Mutating a minibinder against translation initiation factor SUI1

The target is translation initiation factor SUI1 from Campylobacterota.

Target sequence: MKENLFEMGAHFEEGWSSDNKKKPSQKTSTEIRPPEKHQLHVAKEKRRGKVVTIVKPFYLDKTDLQALLKTLKKKLGTGGTLKDDTLEFQGDIPELLRTYLEALGYRFKH

Starting binder sequence: MSPFERSLEMQYAQLRELARKYGIDAEALLRDYERRYRRLERRLMREGLADDEMLDALWDLFFRYHDEVDRRYQ

Co-folded model of the target and the binder:
Amino acid sequence: MKENLFEMGAHFEEGWSSDNKKKPSQKTSTEIRPPEKHQLHVAKEKRRGKVVTIVKPFYLDKTDLQALLKTLKKKLGTGGTLKDDTLEFQGDIPELLRTYLEALGYRFKH
Amino acid sequence: MSPFERSLEMQYAQLRELARKYGIDAEALLRDYERRYRRLERRLMREGLADDEMLDALWDLFFRYHDEVDRRYQ
């Protein structure tokens, strides 16, 4: 009967605005590499019965990674999100994603 | 094939699997979803969204629809 703690209390905080803007700018992932110097790996995650395809790590600046995401979404026909050095795509598309990234010169870890 | 056609075909495959899971008429499910997909697609085109932004929204519609079906038939 203790289904107590799940009661859905406060799931409204969706996160908080990043408040560390005032700190000295420190970048943890500032290394940039050409595509051929990448060692990407791809994984799948199941979220609520739906598959998400994840590829990382990218060594690109944010602008270039955003542009890559935009291009890949259009080529793949999927939605997608960038998080730090990682691209996440909706759907079960690891083979297609690998094929396209290899065509762009990216290398994958074995 | 356009990215939107590819998107819809991938979503159809998943909806057929969902229909099989719950014993639902797959063609009826797909028709209902496609109407929603096309309606949103037309609205987003009128609003001038770029293709990648439209794909994000259309996939968000898919996941919400999938969740709705799960809630209804589980």

All structures and binding effects here are computed rather than measured, so they may be mistaken.

If we introduce W59H into the binder, what we will see is much looser predicted binding. W59, on helix 3, hydrogen bonds to the backbone of target G77 and lies against target T78 and Q90. The mutant has no reliable modelled position on the target. Histidine can also donate a hydrogen bond, but its smaller ring probably cannot reach that backbone while covering the same surface. The starting design remains the parent sequence, the best so far and the basis for the next mutant.

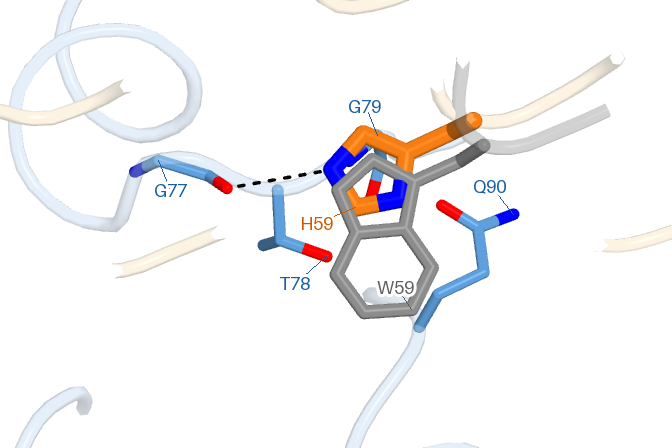
W59H beside target G77, T78, G79 and Q90, with the old side chain gray, the new one orange and target residues blue. Dashes in these pictures mark polar contacts in a single prediction; some don't hold up in repeat predictions, and the text doesn't count them.

Given P3R/M10Y/H66Y, the model would expect binding that is greatly diminished. In the parent sequence, P3 touches target K74, M10 rests on target G77 and T78, and H66 meets target K50. Arginine may be repelled by the lysine, or the tyrosines may be too bulky, but no trustworthy complex emerges to tell these ideas apart. None of the mutations is kept.

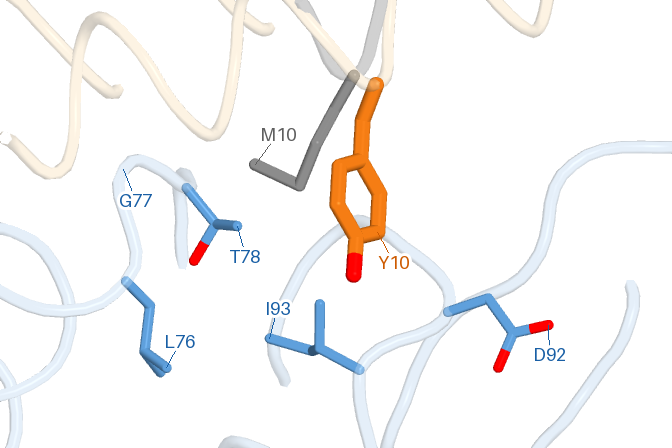
M10Y overlaid on the parent's pose, near target L76, G77, T78 and I93.

Predicted binding of the target after D52T deteriorates sharply. Binder D52, on helix 3, sits against target K70 and K73 and forms a salt bridge with the latter. Threonine is neutral and branches close to the backbone, so it plausibly suits both this lysine cluster and the local helix less well than aspartate does. D52 stays.

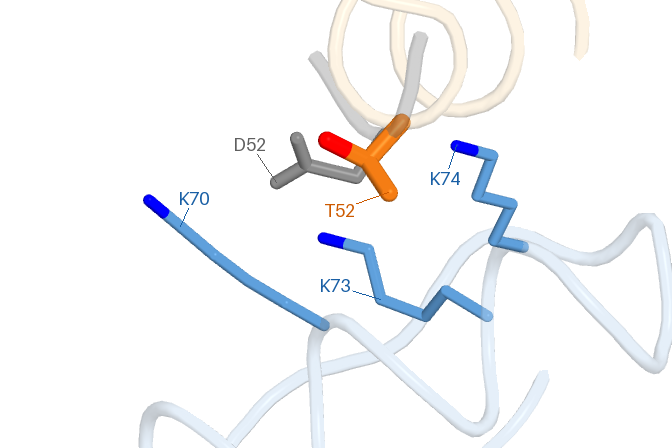
D52T with target lysines K70, K73 and K74.

Once R6V/D56E/F63Y is introduced, the modelled interaction weakens greatly. Binder R6 normally leans on target L76, and F63 on target K50 and Q90. Binder D56 both pairs with target K73 and hydrogen bonds to the backbone of target G80. Glutamate keeps the charge but may overshoot that arrangement, although the shorter valine or the added tyrosine hydroxyl could also be responsible. The parent sequence is unchanged.

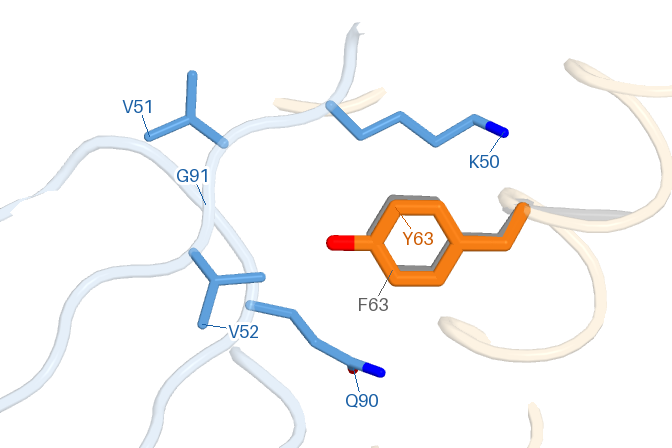
F63Y superimposed on the parent's pose, near target K50, V51 and Q90.

According to the structural model, R6I/S7L/D52Y strongly decreases binding to the target. It replaces the arginine lying on target L76, enlarges a serine that only grazes target G77, and puts an aromatic ring where an acid faced target K70 and K73. Losing that aspartate is a reasonable suspect given D52T, though leucine may also crowd the target backbone. The mutant is discarded.

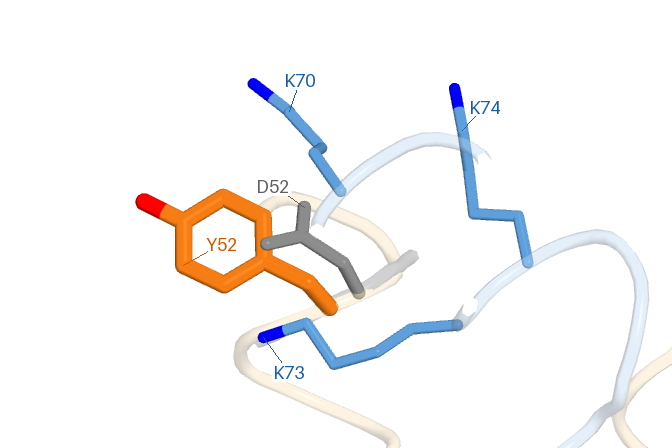
D52Y placed on the parent's pose, beside target K70, K73 and K74.

If we introduce P3Y/D52E, the prediction is far looser binding. The binder trades a compact proline against target K74 for a large ring, and lengthens the acid facing target K70 and K73. Keeping the negative charge is not enough in this combination, but either mutation could be the cause, and neither is carried forward.

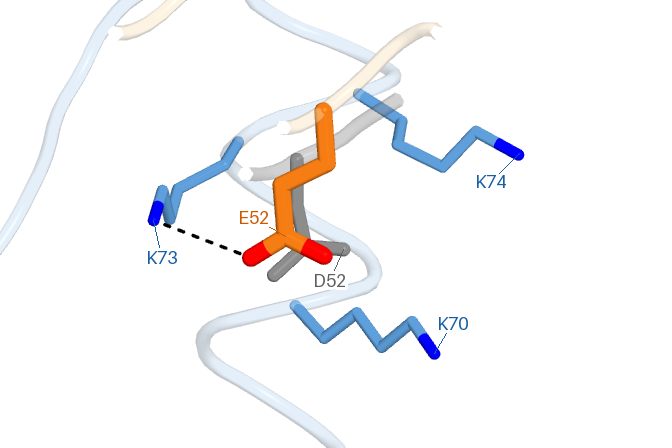
D52E next to target K70, K73 and K74.

Given D56T, the model would expect binding that is severely diminished. This single mutation removes the binder carboxylate that links target K73 with the backbone of target G80. Threonine cannot form the salt bridge, and its hydroxyl is probably a poor substitute in the hydrogen bond. The parent sequence keeps D56.

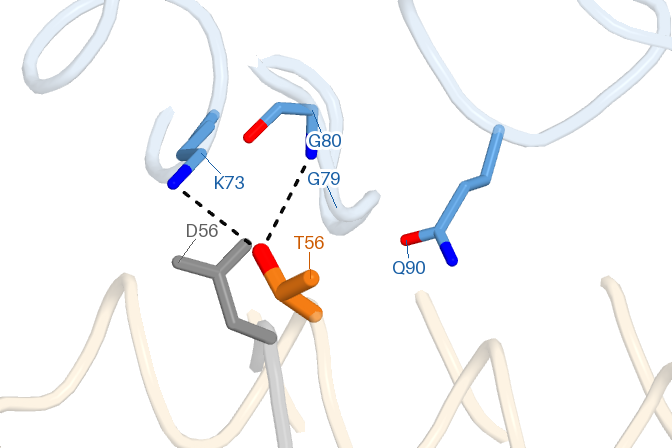
D56T with target K73, G79, G80 and Q90.

Computed binding after L55T/F63L remains comparable. Binder T55 keeps leucine's contact with target G77 and adds T78, while L63 lies on target K50 and Q90 just as phenylalanine did. On helix 1, binder S7 and Q14 gain hydrogen bonds to the target backbone at G77 and V51 respectively, and M10 reaches target I93. However, binder P3 leaves target K74, and D52 loses its packing and salt bridge with target K73. The gains and losses may cancel, and the parent sequence stays as it is.

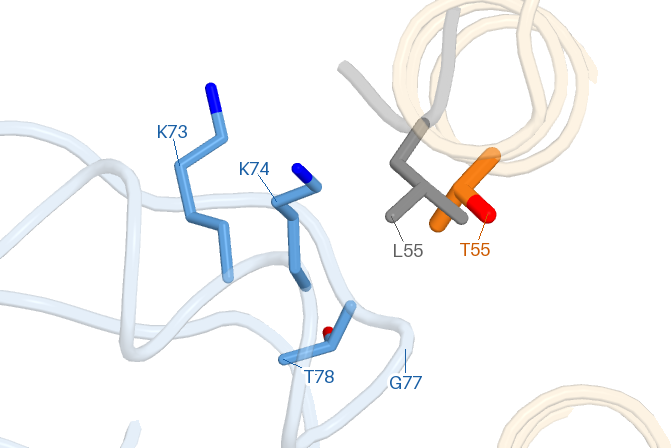
L55T beside target K73, K74, G77 and T78.

Once L55M is introduced, the predicted interaction weakens drastically. Binder L55 rests on target G77, where the lack of a side chain exposes the backbone. Methionine is also hydrophobic, yet the mutant cannot be placed with confidence. A compact, branched side chain may fit this spot better than a long, flexible one. L55 is retained.

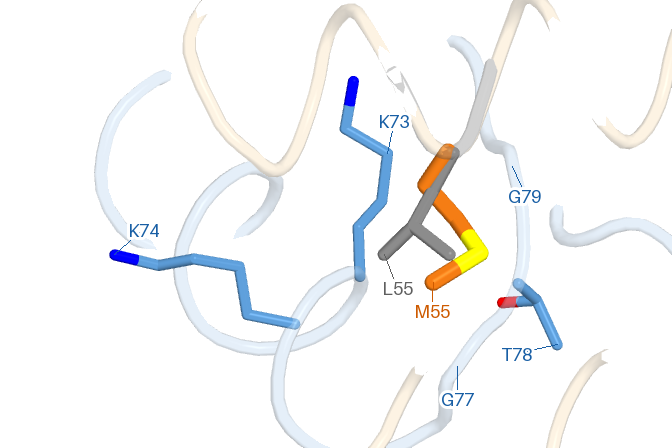
L55M overlaid on the parent's pose, near target K73, K74, G77 and T78.

According to the structural model, D56A/F63L greatly decreases binding to the target. Alanine can supply neither the salt bridge to target K73 nor the side-chain hydrogen bond to target G80. Since binder L63 has already been accommodated against target K50 and Q90, losing D56 is the likelier cause. The pair is dropped.

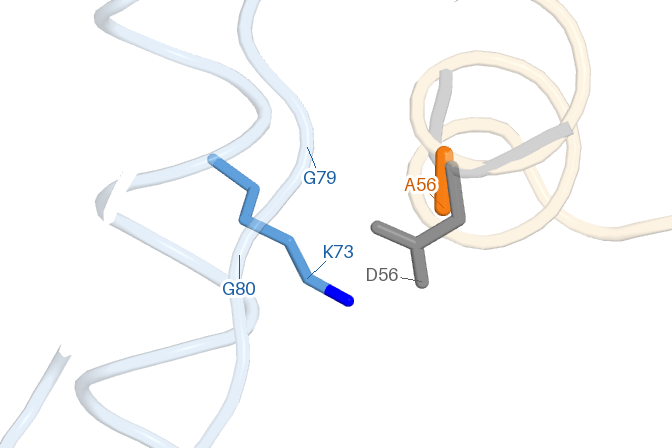
D56A superimposed on the parent's pose, with target K73, G79 and G80.

If we introduce P3H/F63L, what we will see is tighter predicted binding. Binder H3 still touches target K74 and adds a hydrogen bond to its backbone, while L63 maintains the contacts with target K50 and Q90. The binder also shifts, and its S7 settles against target G77 and hydrogen bonds to the backbone there. This comparison alone cannot say which mutation helps. Both enter the parent sequence.

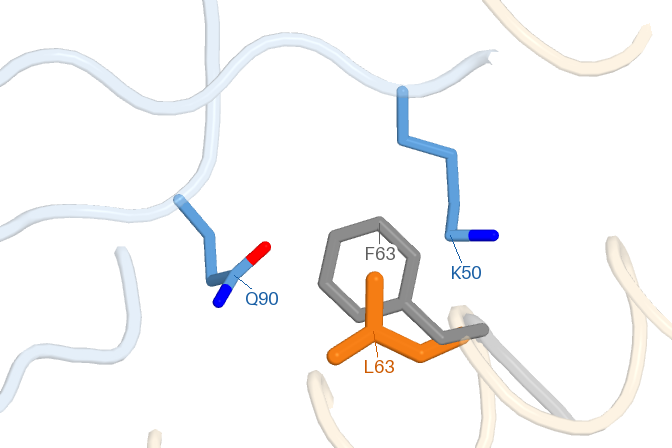
F63L beside target K50 and Q90.

Given H3F/W59Y/D67L, the model would expect binding that is much diminished. Phenylalanine cannot reproduce histidine's hydrogen bond to target K74. Tyrosine replaces a tryptophan that bonds to target G77 and covers T78, G79 and Q90, and leucine removes the binder's salt bridges to target R48 and K50. Any of these could be costly, and the parent sequence takes none of them.

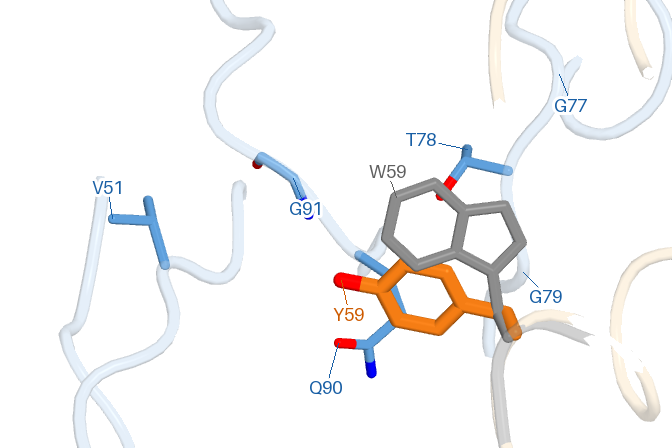
W59Y placed on the parent's pose, near target G77, T78, G79 and Q90.

Modelled binding after D67N deteriorates steeply. Binder D67, toward the end of helix 3, pairs with both R48 and K50 of the target. Asparagine is nearly the same size but neutral, which suggests that a well-placed negative charge matters here and polarity alone will not do. D67 stays.

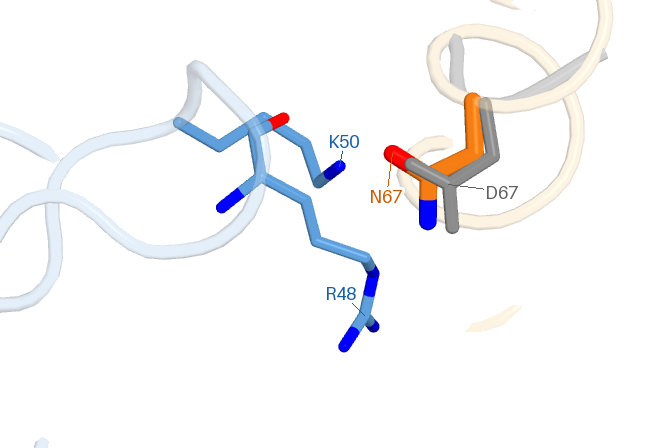
D67N overlaid on the parent's pose, with target R48 and K50.

Once R6V/D52H/D67E is introduced, the interaction is predicted to weaken greatly. In the current parent sequence, R6 hydrogen bonds to the backbone of target K75 and lies along target L76 and L96, a span valine is unlikely to cover. Histidine removes the acid beside target K70 and K73, and glutamate lengthens the one serving target R48 and K50. The effects cannot be separated, and the mutant is set aside.

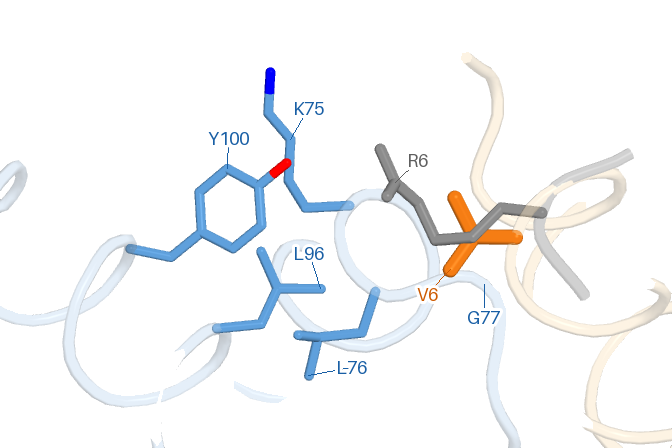
R6V superimposed on the parent's pose, near target K75, L76 and L96.

According to the structural model, H3P strongly increases binding to the target. The restored proline touches target K74 without histidine's hydrogen bond. Binder M10, D52 and H66 gain contacts with target I93, K74 and G49 respectively, while R6 leaves target L76 and D52 loses its salt bridge to target K73. These exchanges do not readily explain so large a gain, though proline may help by suiting the start of helix 1.

This mutant becomes the parent sequence. It differs from the start only by F63L, so the earlier gain can now be credited to leucine. It also implies that L55T and D56A, each tried alongside F63L, carry a predicted cost.

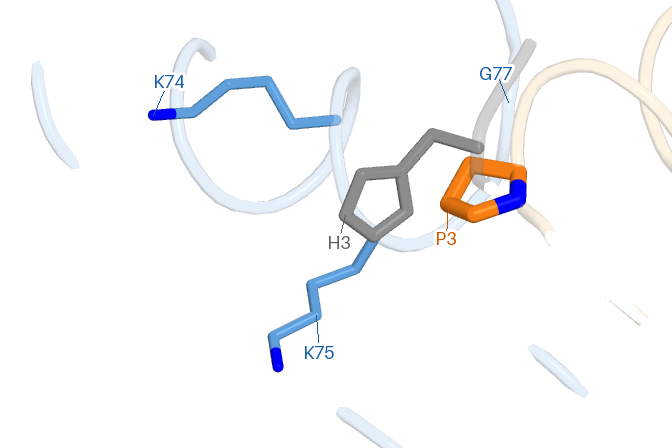
H3P beside target K74, K75 and G77.

If we introduce R6Y/M10W/D67E, we see far looser binding in the prediction. Binder R6 had been contacting target K75 and L96, and M10 target I93. Two large rings a helical turn apart may overfill that space, and glutamate may misplace the charge facing target R48 and K50. With no dependable structure for the mutant, both remain guesses. The parent sequence stands.

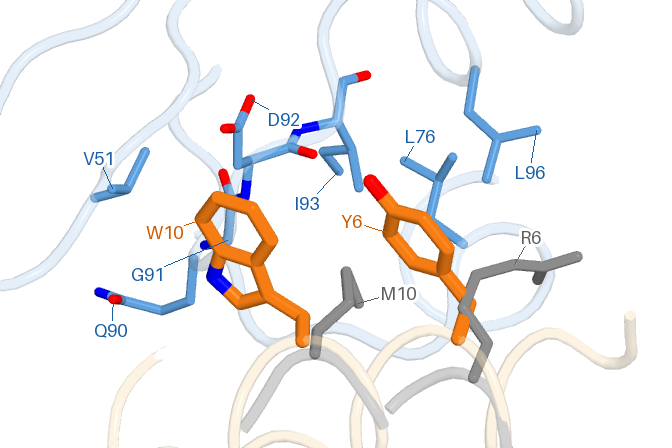
R6Y and M10W placed on the parent's pose, near target L76, I93 and L96.

Given Q14V/L55Y/D56Y, the model would expect binding that is sharply diminished. Valine cannot make glutamine's hydrogen bond to the backbone of target V51. The tyrosines bring bulk to the close approach at target G77 and remove the acid that engages target K73 and G80. This fits the earlier sensitivity of binder positions 55 and 56 without isolating either, and nothing is kept.

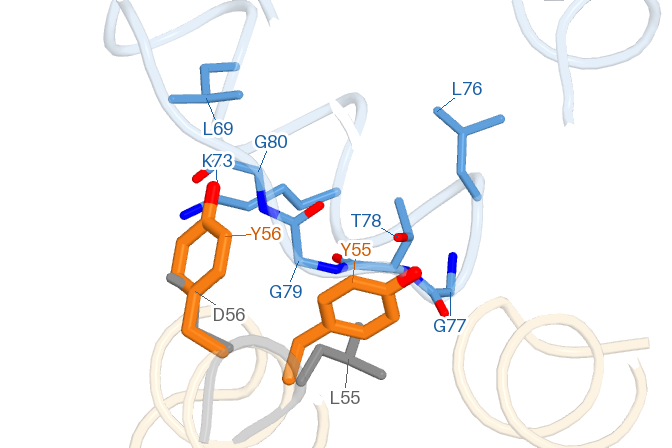
L55Y and D56Y overlaid on the parent's pose, near target K73, G77, T78 and G80.

Predicted binding after S7A/E47R/L63N improves. Binder N63 stays against target K50 and now hydrogen bonds to target Q90, a plausible pairing of two amides. A7 gives up serine's hydrogen bond and only brushes target G77, while binder position 47, on helix 2, has no consistent target contact before or after. Binder R6 regains target L76 but loses its bond to target K75, D52 recovers its salt bridge with target K73, and P3 leaves target K74. No single mutation can be credited, and all three are carried forward.

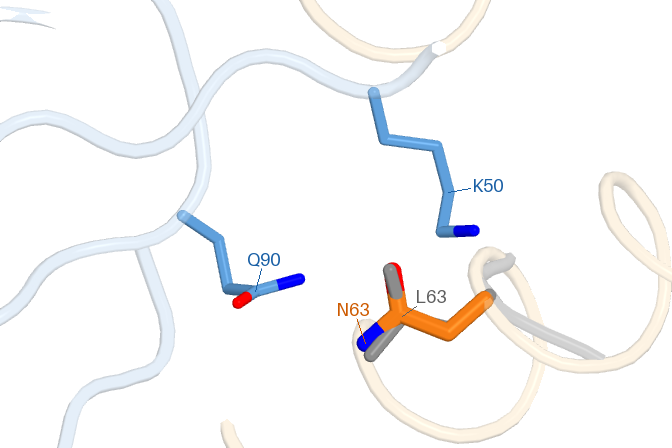
L63N with target K50 and Q90.

That mutant is the best design overall. It differs from the start by S7A/E47R/F63N and is predicted to bind far better, with a confidently modelled interface.

Final binder sequence: MSPFERALEMQYAQLRELARKYGIDAEALLRDYERRYRRLERRLMRRGLADDEMLDALWDLFNRYHDEVDRRYQ

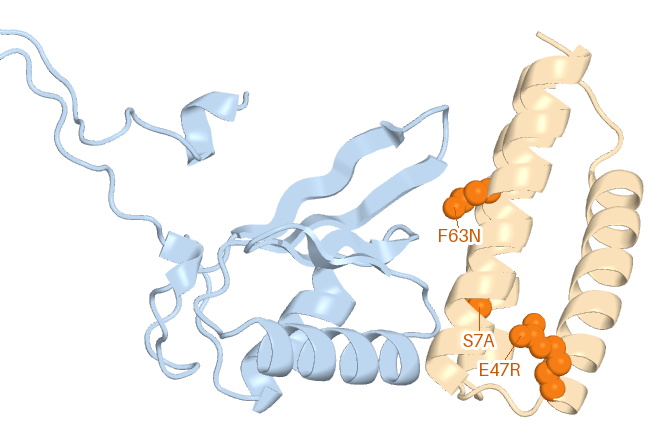
The whole final complex, with the target pale blue, the binder pale orange and side chains that differ from the start as orange spheres.

For this target, the predictions favor a binder whose helix 3 offers short acids to the basic patches and a close fit to the glycine-rich loop. That means aspartate at binder position 52 for target K70, K73 and K74, at 56 for target K73 and G80, and at 67 for target R48 and K50. The D52 salt bridge comes and goes among the improved designs, so that bond alone probably does not explain the preference. Binder L55 and W59 cover the loop around target G77, with the tryptophan also bonding to its backbone. At binder position 63, facing target K50 and Q90, something smaller than phenylalanine is favored: leucine on its own, or asparagine together with S7A/E47R.

On helix 1, the predictions favor proline over histidine at position 3. The best design also keeps a small residue at 7, R6 against target L76 and L96, M10 against target I93, Q14 bonded to target V51 and E17 paired with target K46, though none of these is tested alone. The changes to avoid are neutralizing the three aspartates, shrinking W59, and replacing L55 with methionine or threonine. Swapping those aspartates for glutamate or adding large aromatic rings at the interface also looks unfavorable, although that evidence comes only from combined mutations.